The target is the TetR family transcriptional regulator C-terminal domain-containing protein from Verminephrobacter eiseniae.

Target sequence: MRISLALRTSATRAVRLRVAVSNFTQLTINTYATQLRMAIEKGKISADIDAETTAIVIVGMLRGTAMQYLLDPERFPMEKITSTMLDSVRRMLGAT

Starting minibinder sequence: MKLSEKFIKLSKEADDANLEYVEEVIEFSEDLEDEEEVLKIIERDYPFSKKNSKKALEFAKEYLDDDEYEELKEHKEKYIKKFEKIVKKLKNK

Structure prediction before any mutation:
């Protein structure tokens, strides 16, 4: 009984975690896409840029590099990684 | 809805979703042998959340009007205080 209850409790936590990650991910992508659309509207970046797909790529880069740093901060120098990532984003947006 | 109103709404919802995500990670970590290491990850995430909030407010100052900016700033301050409470609770664990 107690082992089975503990397994069910762990499965519930896993589902809640997956839902929370998914919800946060979607809201983050939509926020970045809206930021890009505002910058397009003000003429700061090209209107040829697809805001939604660019936001998806940017969030993917941010999450991937953040995960690497959070799991092994000694190996992943965050300041240099951030600088490189910002340069990459600038090139995607045509600011080179 | 205006893009500025949409940005504020989504930014607030993303912040609330991040706090929920952090709480779910903490709760899930109770099932892990490496619970203490996972909790240290949350402690390291807190300074990034502060930095990201500052960057969002820098963007907002350029793109939003004063009332919109103050609305977002008030939310960001509350969000960071909630995150800080979570981290303090972890340190007492």
């Amino acid at each position: 009984m107690r082992i089975s209850l503990a397994l069910r409790t762990s499965a519930t936590r896993a589902v809640r975690l997956r839902v929370a990650v998914s919800n946060f991910t979607q809201l983050t992508i939509n926020t970045y896409a809206t930021q890009l659309r505002m910058a397009i509207e003000k003429g700061k970046i090209s209107a040829d840029i697809d805001a939604e797909t660019t936001a998806i790529v940017i969030v993917g880069m941010l999450r991937g590099t953040a995960m690497q740093y959070l799991l092994d901060p000694e190996r992943f120098p965050m300041e240099k990684i951030t600088s490189t990532m910002l340069d990459s984003v600038r090139r995607m947006l045509g600011a080179t | 809805m205006k893009l500025s109103e949409k940005f504020i709404k989504l930014s607030k919802e993303a912040d609330d979703a991040n706090l929920e995500y952090v709480e779910e990670v903490i709760e899930f970590s109770e099932d892990l042998e490496d619970e203490e290491e996972v909790l240290k990850i949350i402690e390291r995430d807190y300074p990034f959340s502060k930095k990201n909030s500052k960057k969002a407010l820098e963007f907002a100052k350029e793109y939003l009007d004063d009332d919109e900016y103050e609305e977002l700033k008030e939310h960001k301050e509350k969000y960071i205080k909630k995150f800080e409470k979570i981290v303090k609770k972890l340190k007492n664990k």

Every structure and outcome here is a computational prediction, and none has been confirmed by experiment.

Problem: If the starting binder acquires F28->R + Y63->F, which way does binding move?

Solution: Downward, most likely. On the binder's first helix, F28 lies against target R13, A14 and L17, whereas arginine only grazes that area and brings a positive charge near R13. Binder E30 also loses its salt bridge to R13. On the second helix, F63 keeps the tyrosine's contacts. That makes position 28 the likelier culprit, though the pair is not separated.

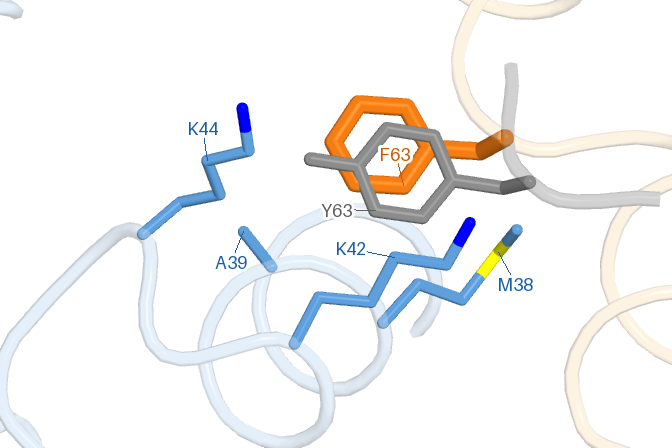
Y63->F beside target M38, A39, K42 and K44, with the old side chain in gray, the new one in orange and target residues in blue. These views use one predicted model apiece and draw its polar contacts as dashes; the description keeps to bonds found in a majority of the models.

Problem: Would L10->Q hurt how this binder sticks to the target?

Solution: No, likely no real effect. Glutamine keeps the leucine's contacts with target N30 and T31, including the backbone hydrogen bond to T31, and adds a hydrogen bond to T34. This polar patch seems to accept either side chain. The starting design remains the incumbent.

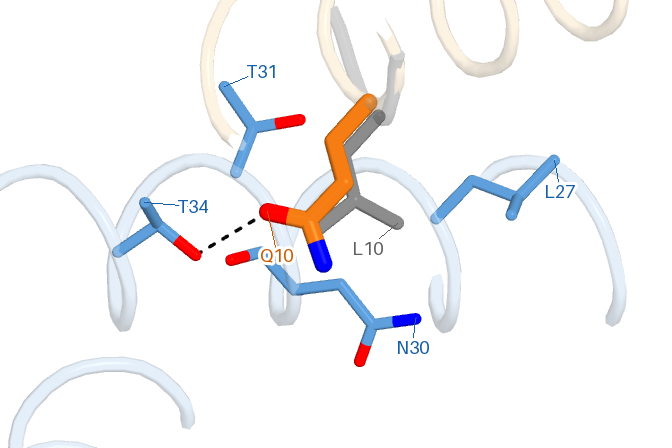
L10->Q with target L27, N30, T31 and T34.

Problem: Is binding preserved, improved or reduced following F7->Q + D31->H?

Solution: Reduced, by prediction. Binder F7 spans target T31, Q35 and M38, and glutamine lets go of T31. At the far end of the same helix, histidine replaces D31's salt bridge to target R13 with a hydrogen bond and loses S10. Either change could be responsible.

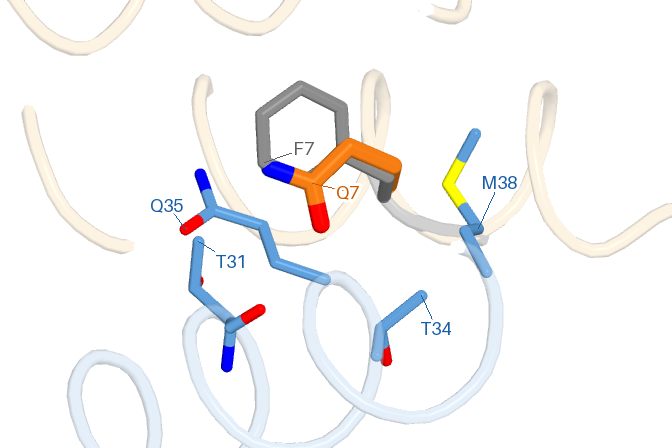
F7->Q with target T31, T34, Q35 and M38.

Problem: Is I41->W likely to be harmful to binding?

Solution: No, likely neutral. On the binder's second helix, I41 touches target L70, while tryptophan meets M67 instead. One hydrophobic contact replaces another, which may be why the extra bulk earns nothing.

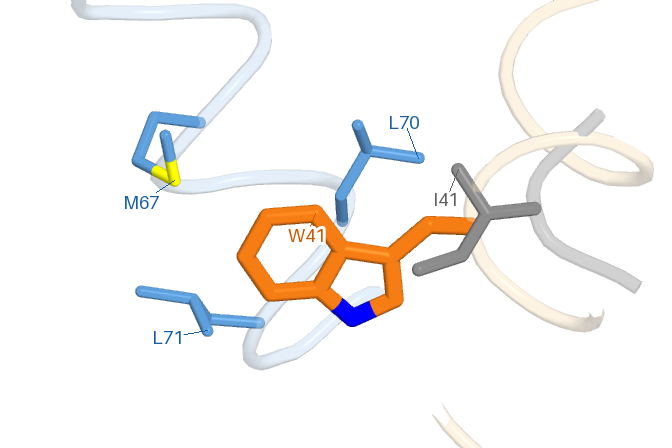
I41->W with target M67, L70 and L71.

Problem: Is Y21->F + D31->L harmful or helpful to the complex?

Solution: Harmful, in the model. Binder F21 retains the tyrosine's contacts with target L17 and V21. L31 rests against target T9, S10 and R13 but cannot form the aspartate's polar bonds, and binder E27 and E30 lose their salt bridges to R13 too. Leaving that arginine without acidic partners is a plausible cause, although the missing tyrosine hydroxyl may contribute.

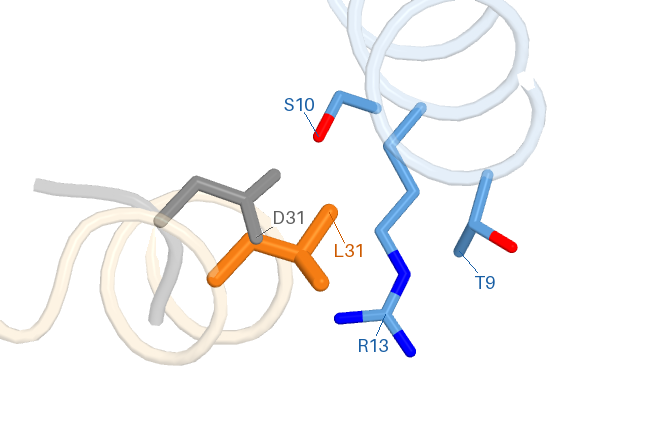
D31->L with target T9, S10 and R13.

Problem: Where does the F48->L variant land relative to the incumbent?

Solution: On par, as computed. Binder F48 reaches from the second helix to target M78, while the smaller leucine finds no lasting partner. Binder R44 also loses its hydrogen bond to the target's L70 backbone and its contact with P73. These contacts apparently carry little weight.

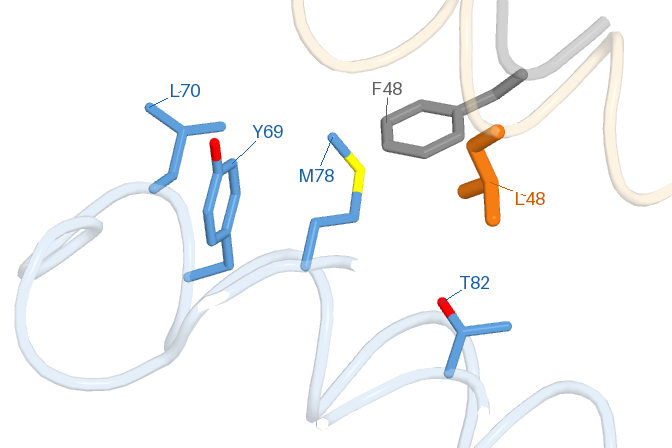
F48->L with target Y69, L70, M78 and T82.

Problem: Suppose the incumbent acquires S4->V + E30->Y. Which way does binding move?

Solution: Probably nowhere. Binder position 4 only brushes target M38, whether serine or valine. Y30 gives up the salt bridge to target R13, and binder E27 loses its own. D31 still pairs with R13, which may be enough.

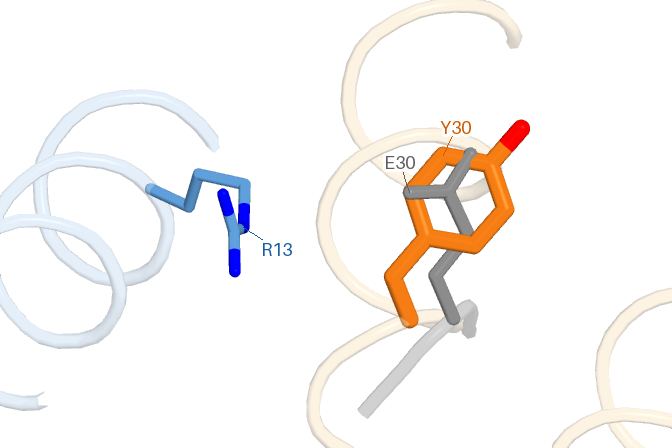
E30->Y with target R13.

Problem: Would D31->H on its own hurt binding?

Solution: No, it should make little difference. As before, histidine drops target S10 and exchanges the salt bridge to R13 for a hydrogen bond, while binder E27 and E30 still supply negative charge. Since this is tolerated alone, the loss in round 3 points toward F7->Q, or to the combination.

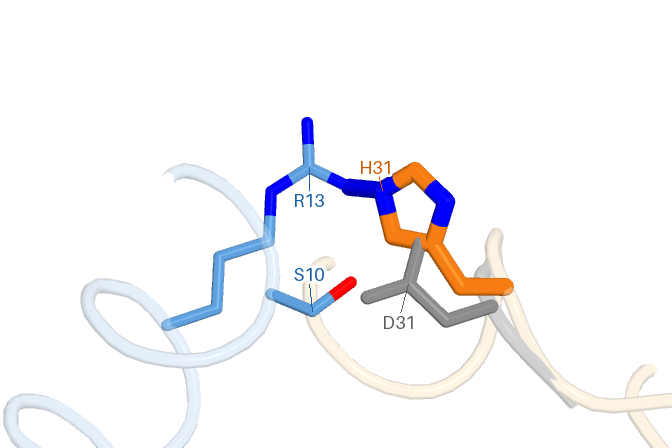
D31->H with target S10 and R13.

Problem: Does N18->Y + L64->Y leave binding preserved, improved or reduced?

Solution: Reduced, and the predicted drop is large. Binder Y18 meets target F24 just as asparagine does, and Y64, in a binder loop, leans on target M38, which leucine only skims. Yet binder L10 loses its backbone hydrogen bond to target T31, E30 its salt bridge to R13, and D31 its hydrogen bond to S10. Such scattered losses suggest that one or both bulky rings unseat the first helix.

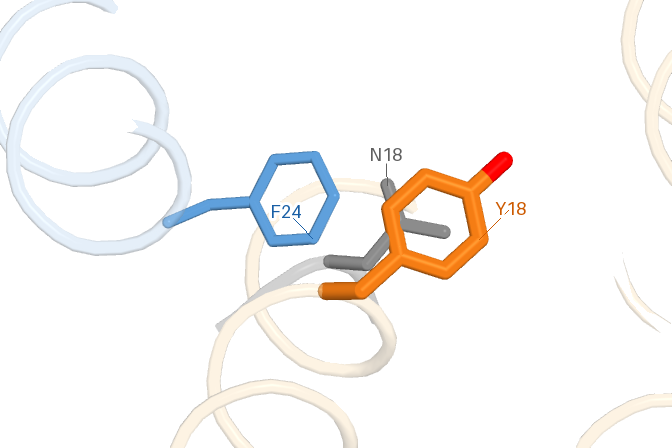
N18->Y with target F24.

Problem: Is I41->F likely to harm binding?

Solution: No, likely neutral. Phenylalanine keeps target L70 and adds L71, while binder E27 loses hold of target R13. With isoleucine, tryptophan and phenylalanine all faring alike, position 41 seems indifferent to which large hydrophobic residue it carries.

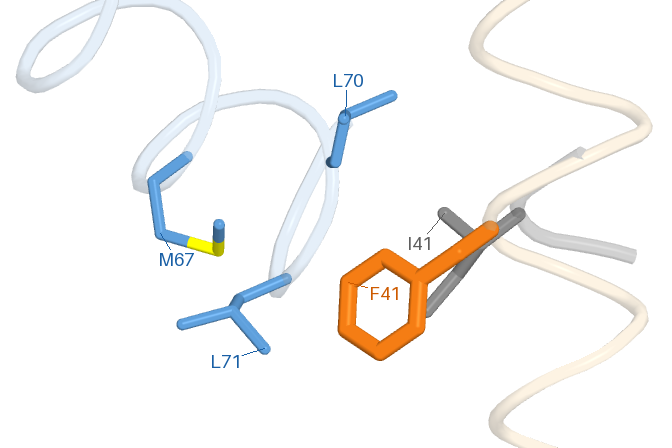
I41->F with target M67, L70 and L71.

Problem: Is F59->L harmful or helpful to the complex?

Solution: Helpful, according to the prediction. On the second helix, F59 presses against target Q35 and M38, whereas leucine only just reaches Q35. Meanwhile binder F7 gains target T34, and binder R44 settles against L70. F7 shares Q35 and M38 with the old ring, so removing that ring may let it seat better. L59 is carried forward in the new incumbent.

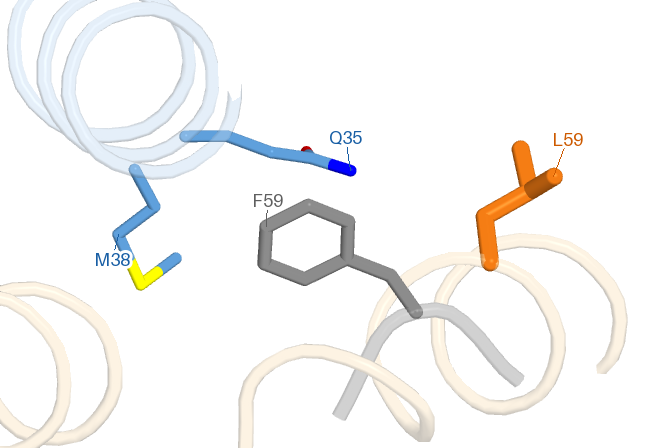
F59->L with target Q35 and M38.

Problem: Where does A17->L + E27->H land relative to the incumbent?

Solution: Far below it, and the model can no longer place the binder reliably. In the incumbent, binder A17 sits against target F24, where leucine may not fit. Binder E27 forms salt bridges with target R13 and R16, which a mostly uncharged histidine would struggle to replace. Without a trustworthy structure, both explanations remain guesses.

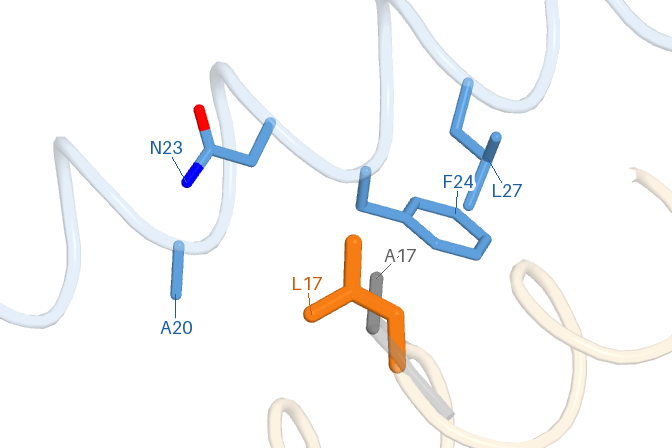
A17->L with target A20, N23, F24 and L27.

Problem: If the incumbent picks up E30->Q, which direction does binding take?

Solution: It most likely stays flat. Removing the charge ends this residue's salt bridge with target R13, and glutamine makes no stable contact instead. As in round 7, E30 looks dispensable, presumably because other binder acids lie nearby.

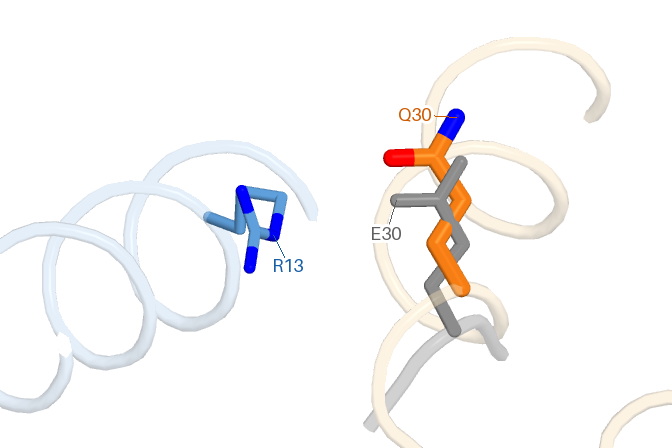
E30->Q with target R13.

Problem: Would E24->A + D45->Y hurt how the binder sticks?

Solution: No, it should help, actually. Binder A24 still touches target R16 and L17 but loses A20 and the salt bridge to R16. Binder E20 takes over that bridge, while E27 gains contact with R16 and Y21 with target F24. On the second helix, Y45 replaces an aspartate against target L70, plausibly a better match for a greasy side chain, though binder I41 loses that contact. Both mutations enter the incumbent, with the credit unassigned.

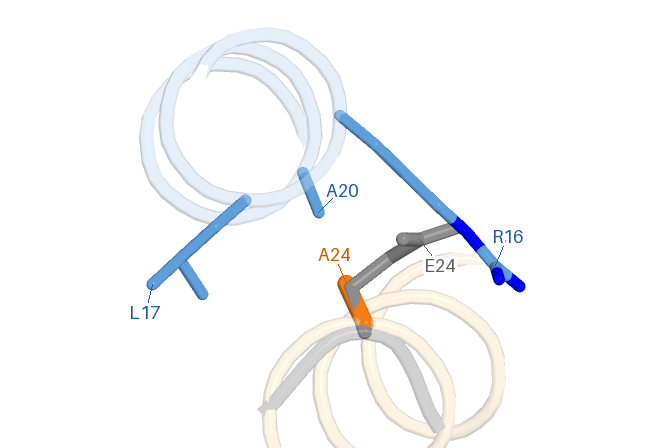
E24->A with target R16, L17 and A20.

Problem: Is binding preserved, improved or reduced by the reversion A24->E?

Solution: Preserved, the model suggests. Glutamate regains target A20 and the salt bridge to R16, while binder E20 gives up its own bridge. R16 seems content with either partner. Because Y45 is still present, it probably accounts for the previous round's gain. The incumbent keeps A24.

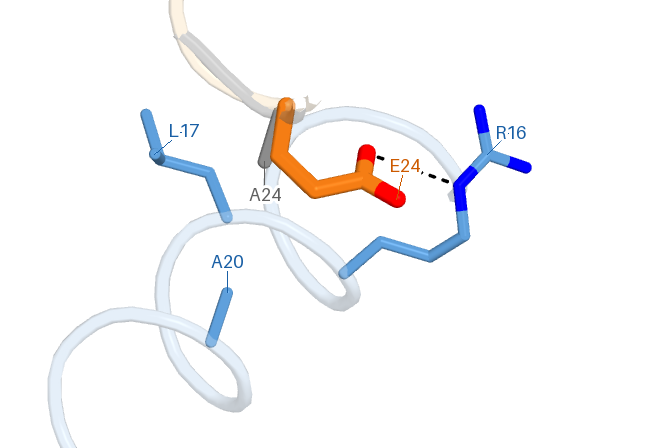
A24->E with target R16, L17 and A20.

Problem: Is E13->P + E23->Q likely to be harmful to binding?

Solution: Yes, likely very harmful, and no dependable bound structure emerges. In the incumbent, binder E13 lies against target L27, and E23 has only glancing contact with R16. Proline lacks the backbone NH that a helix needs, so disruption of the main binding helix is the natural suspect, although neither mutation is tried alone.

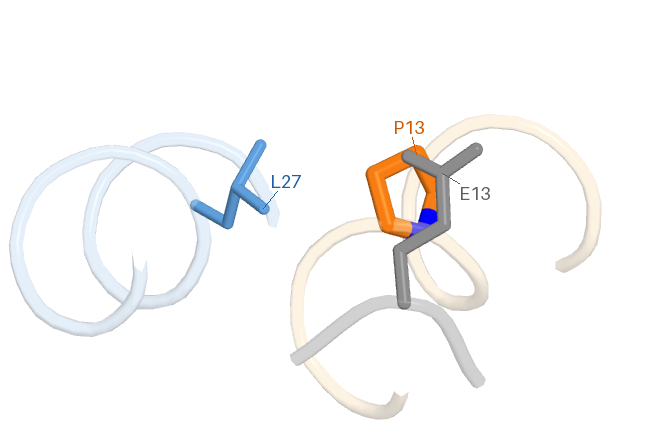
E13->P with target L27.

Problem: Is F7->I harmful or helpful to the complex?

Solution: Harmful, by a wide predicted margin. Isoleucine keeps target T34, Q35 and M38 but misses T31, as glutamine does in round 3. Binder L10 also loses its backbone hydrogen bond to T31, and Y21 loses target F24. Being hydrophobic is apparently insufficient here, and the shorter, branched side chain may let the helix shift.

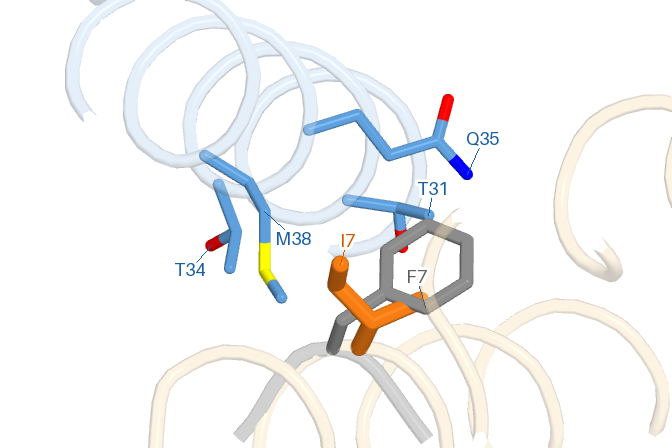
F7->I with target T31, T34, Q35 and M38.

Problem: Where does the F7->Y variant land relative to the incumbent?

Solution: On par, by prediction. Tyrosine loses target T34 but holds T31, Q35 and M38, and binder L10's hydrogen bond survives. Across the variants at position 7, an aromatic ring that reaches T31 appears to be what matters. The incumbent keeps F7.

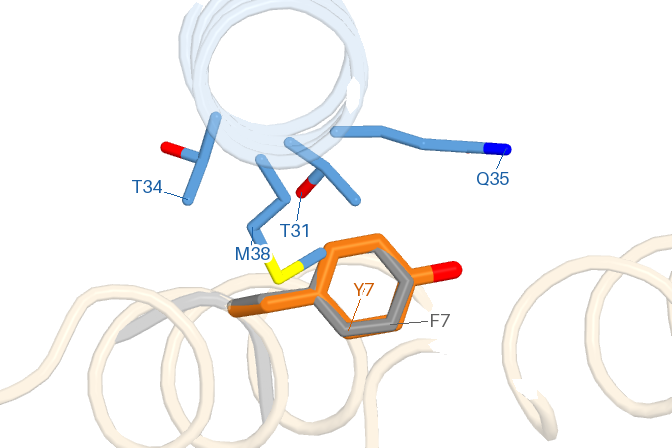
F7->Y with target T31, T34, Q35 and M38.

Problem: Should the incumbent acquire K51->H, which way would binding move?

Solution: Probably nowhere. On the second helix, K51 has no persistent target partner, while histidine touches target M78 and T82. Much as in round 6, contact around M78 seems to count for little, and the mutation is not kept.

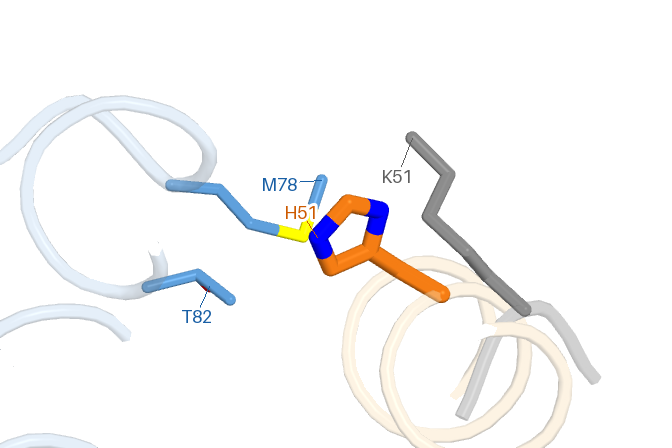
K51->H with target M78 and T82.

The best design overall is the incumbent from round 14, carrying E24->A + D45->Y + F59->L. It is predicted to bind better than the start, with a confidently modelled interface.

Final sequence: MKLSEKFIKLSKEADDANLEYVEAVIEFSEDLEDEEEVLKIIERYYPFSKKNSKKALELAKEYLDDDEYEELKEHKEKYIKKFEKIVKKLKNK

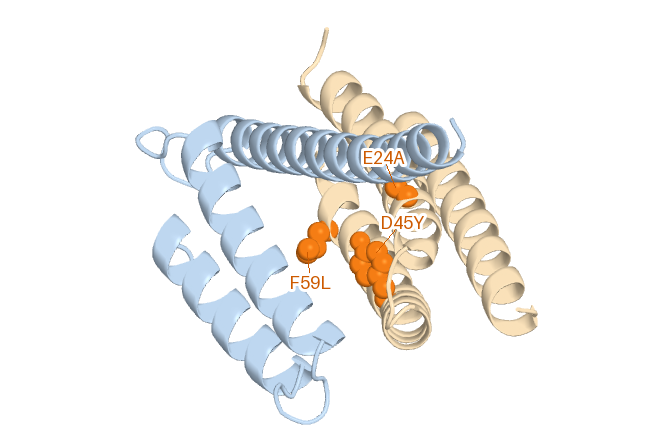
The final complex, with the target in pale blue, the binder in pale orange and the side chains that differ from the start as orange spheres.

For this target, the predictions favor an intact first helix running from target M38 to R13. Its clearest requirement is an aromatic residue at binder position 7, phenylalanine or tyrosine, reaching target T31. Position 10 can be leucine or glutamine, both of which keep the backbone hydrogen bond to T31. On weaker evidence from paired mutations, they favor small A17 and modest N18 against target F24, and the rings of Y21 and F28 against target L17. Target R13 and R16 appear to want acidic neighbors, drawn from binder positions 20, 24, 27, 30 and 31, though several individual salt bridges are expendable.

On the second helix, the predictions favor leucine over phenylalanine at 59 and, probably, tyrosine over aspartate at 45, facing target L70. Extra bulk at 41 and new contact near target M78 bring no computed benefit. The things to avoid are a non-aromatic residue at 7 and, more tentatively, proline within the first helix, arginine at 28, added bulk at 17, 18 or 64, and stripping target R13 of all its acidic partners.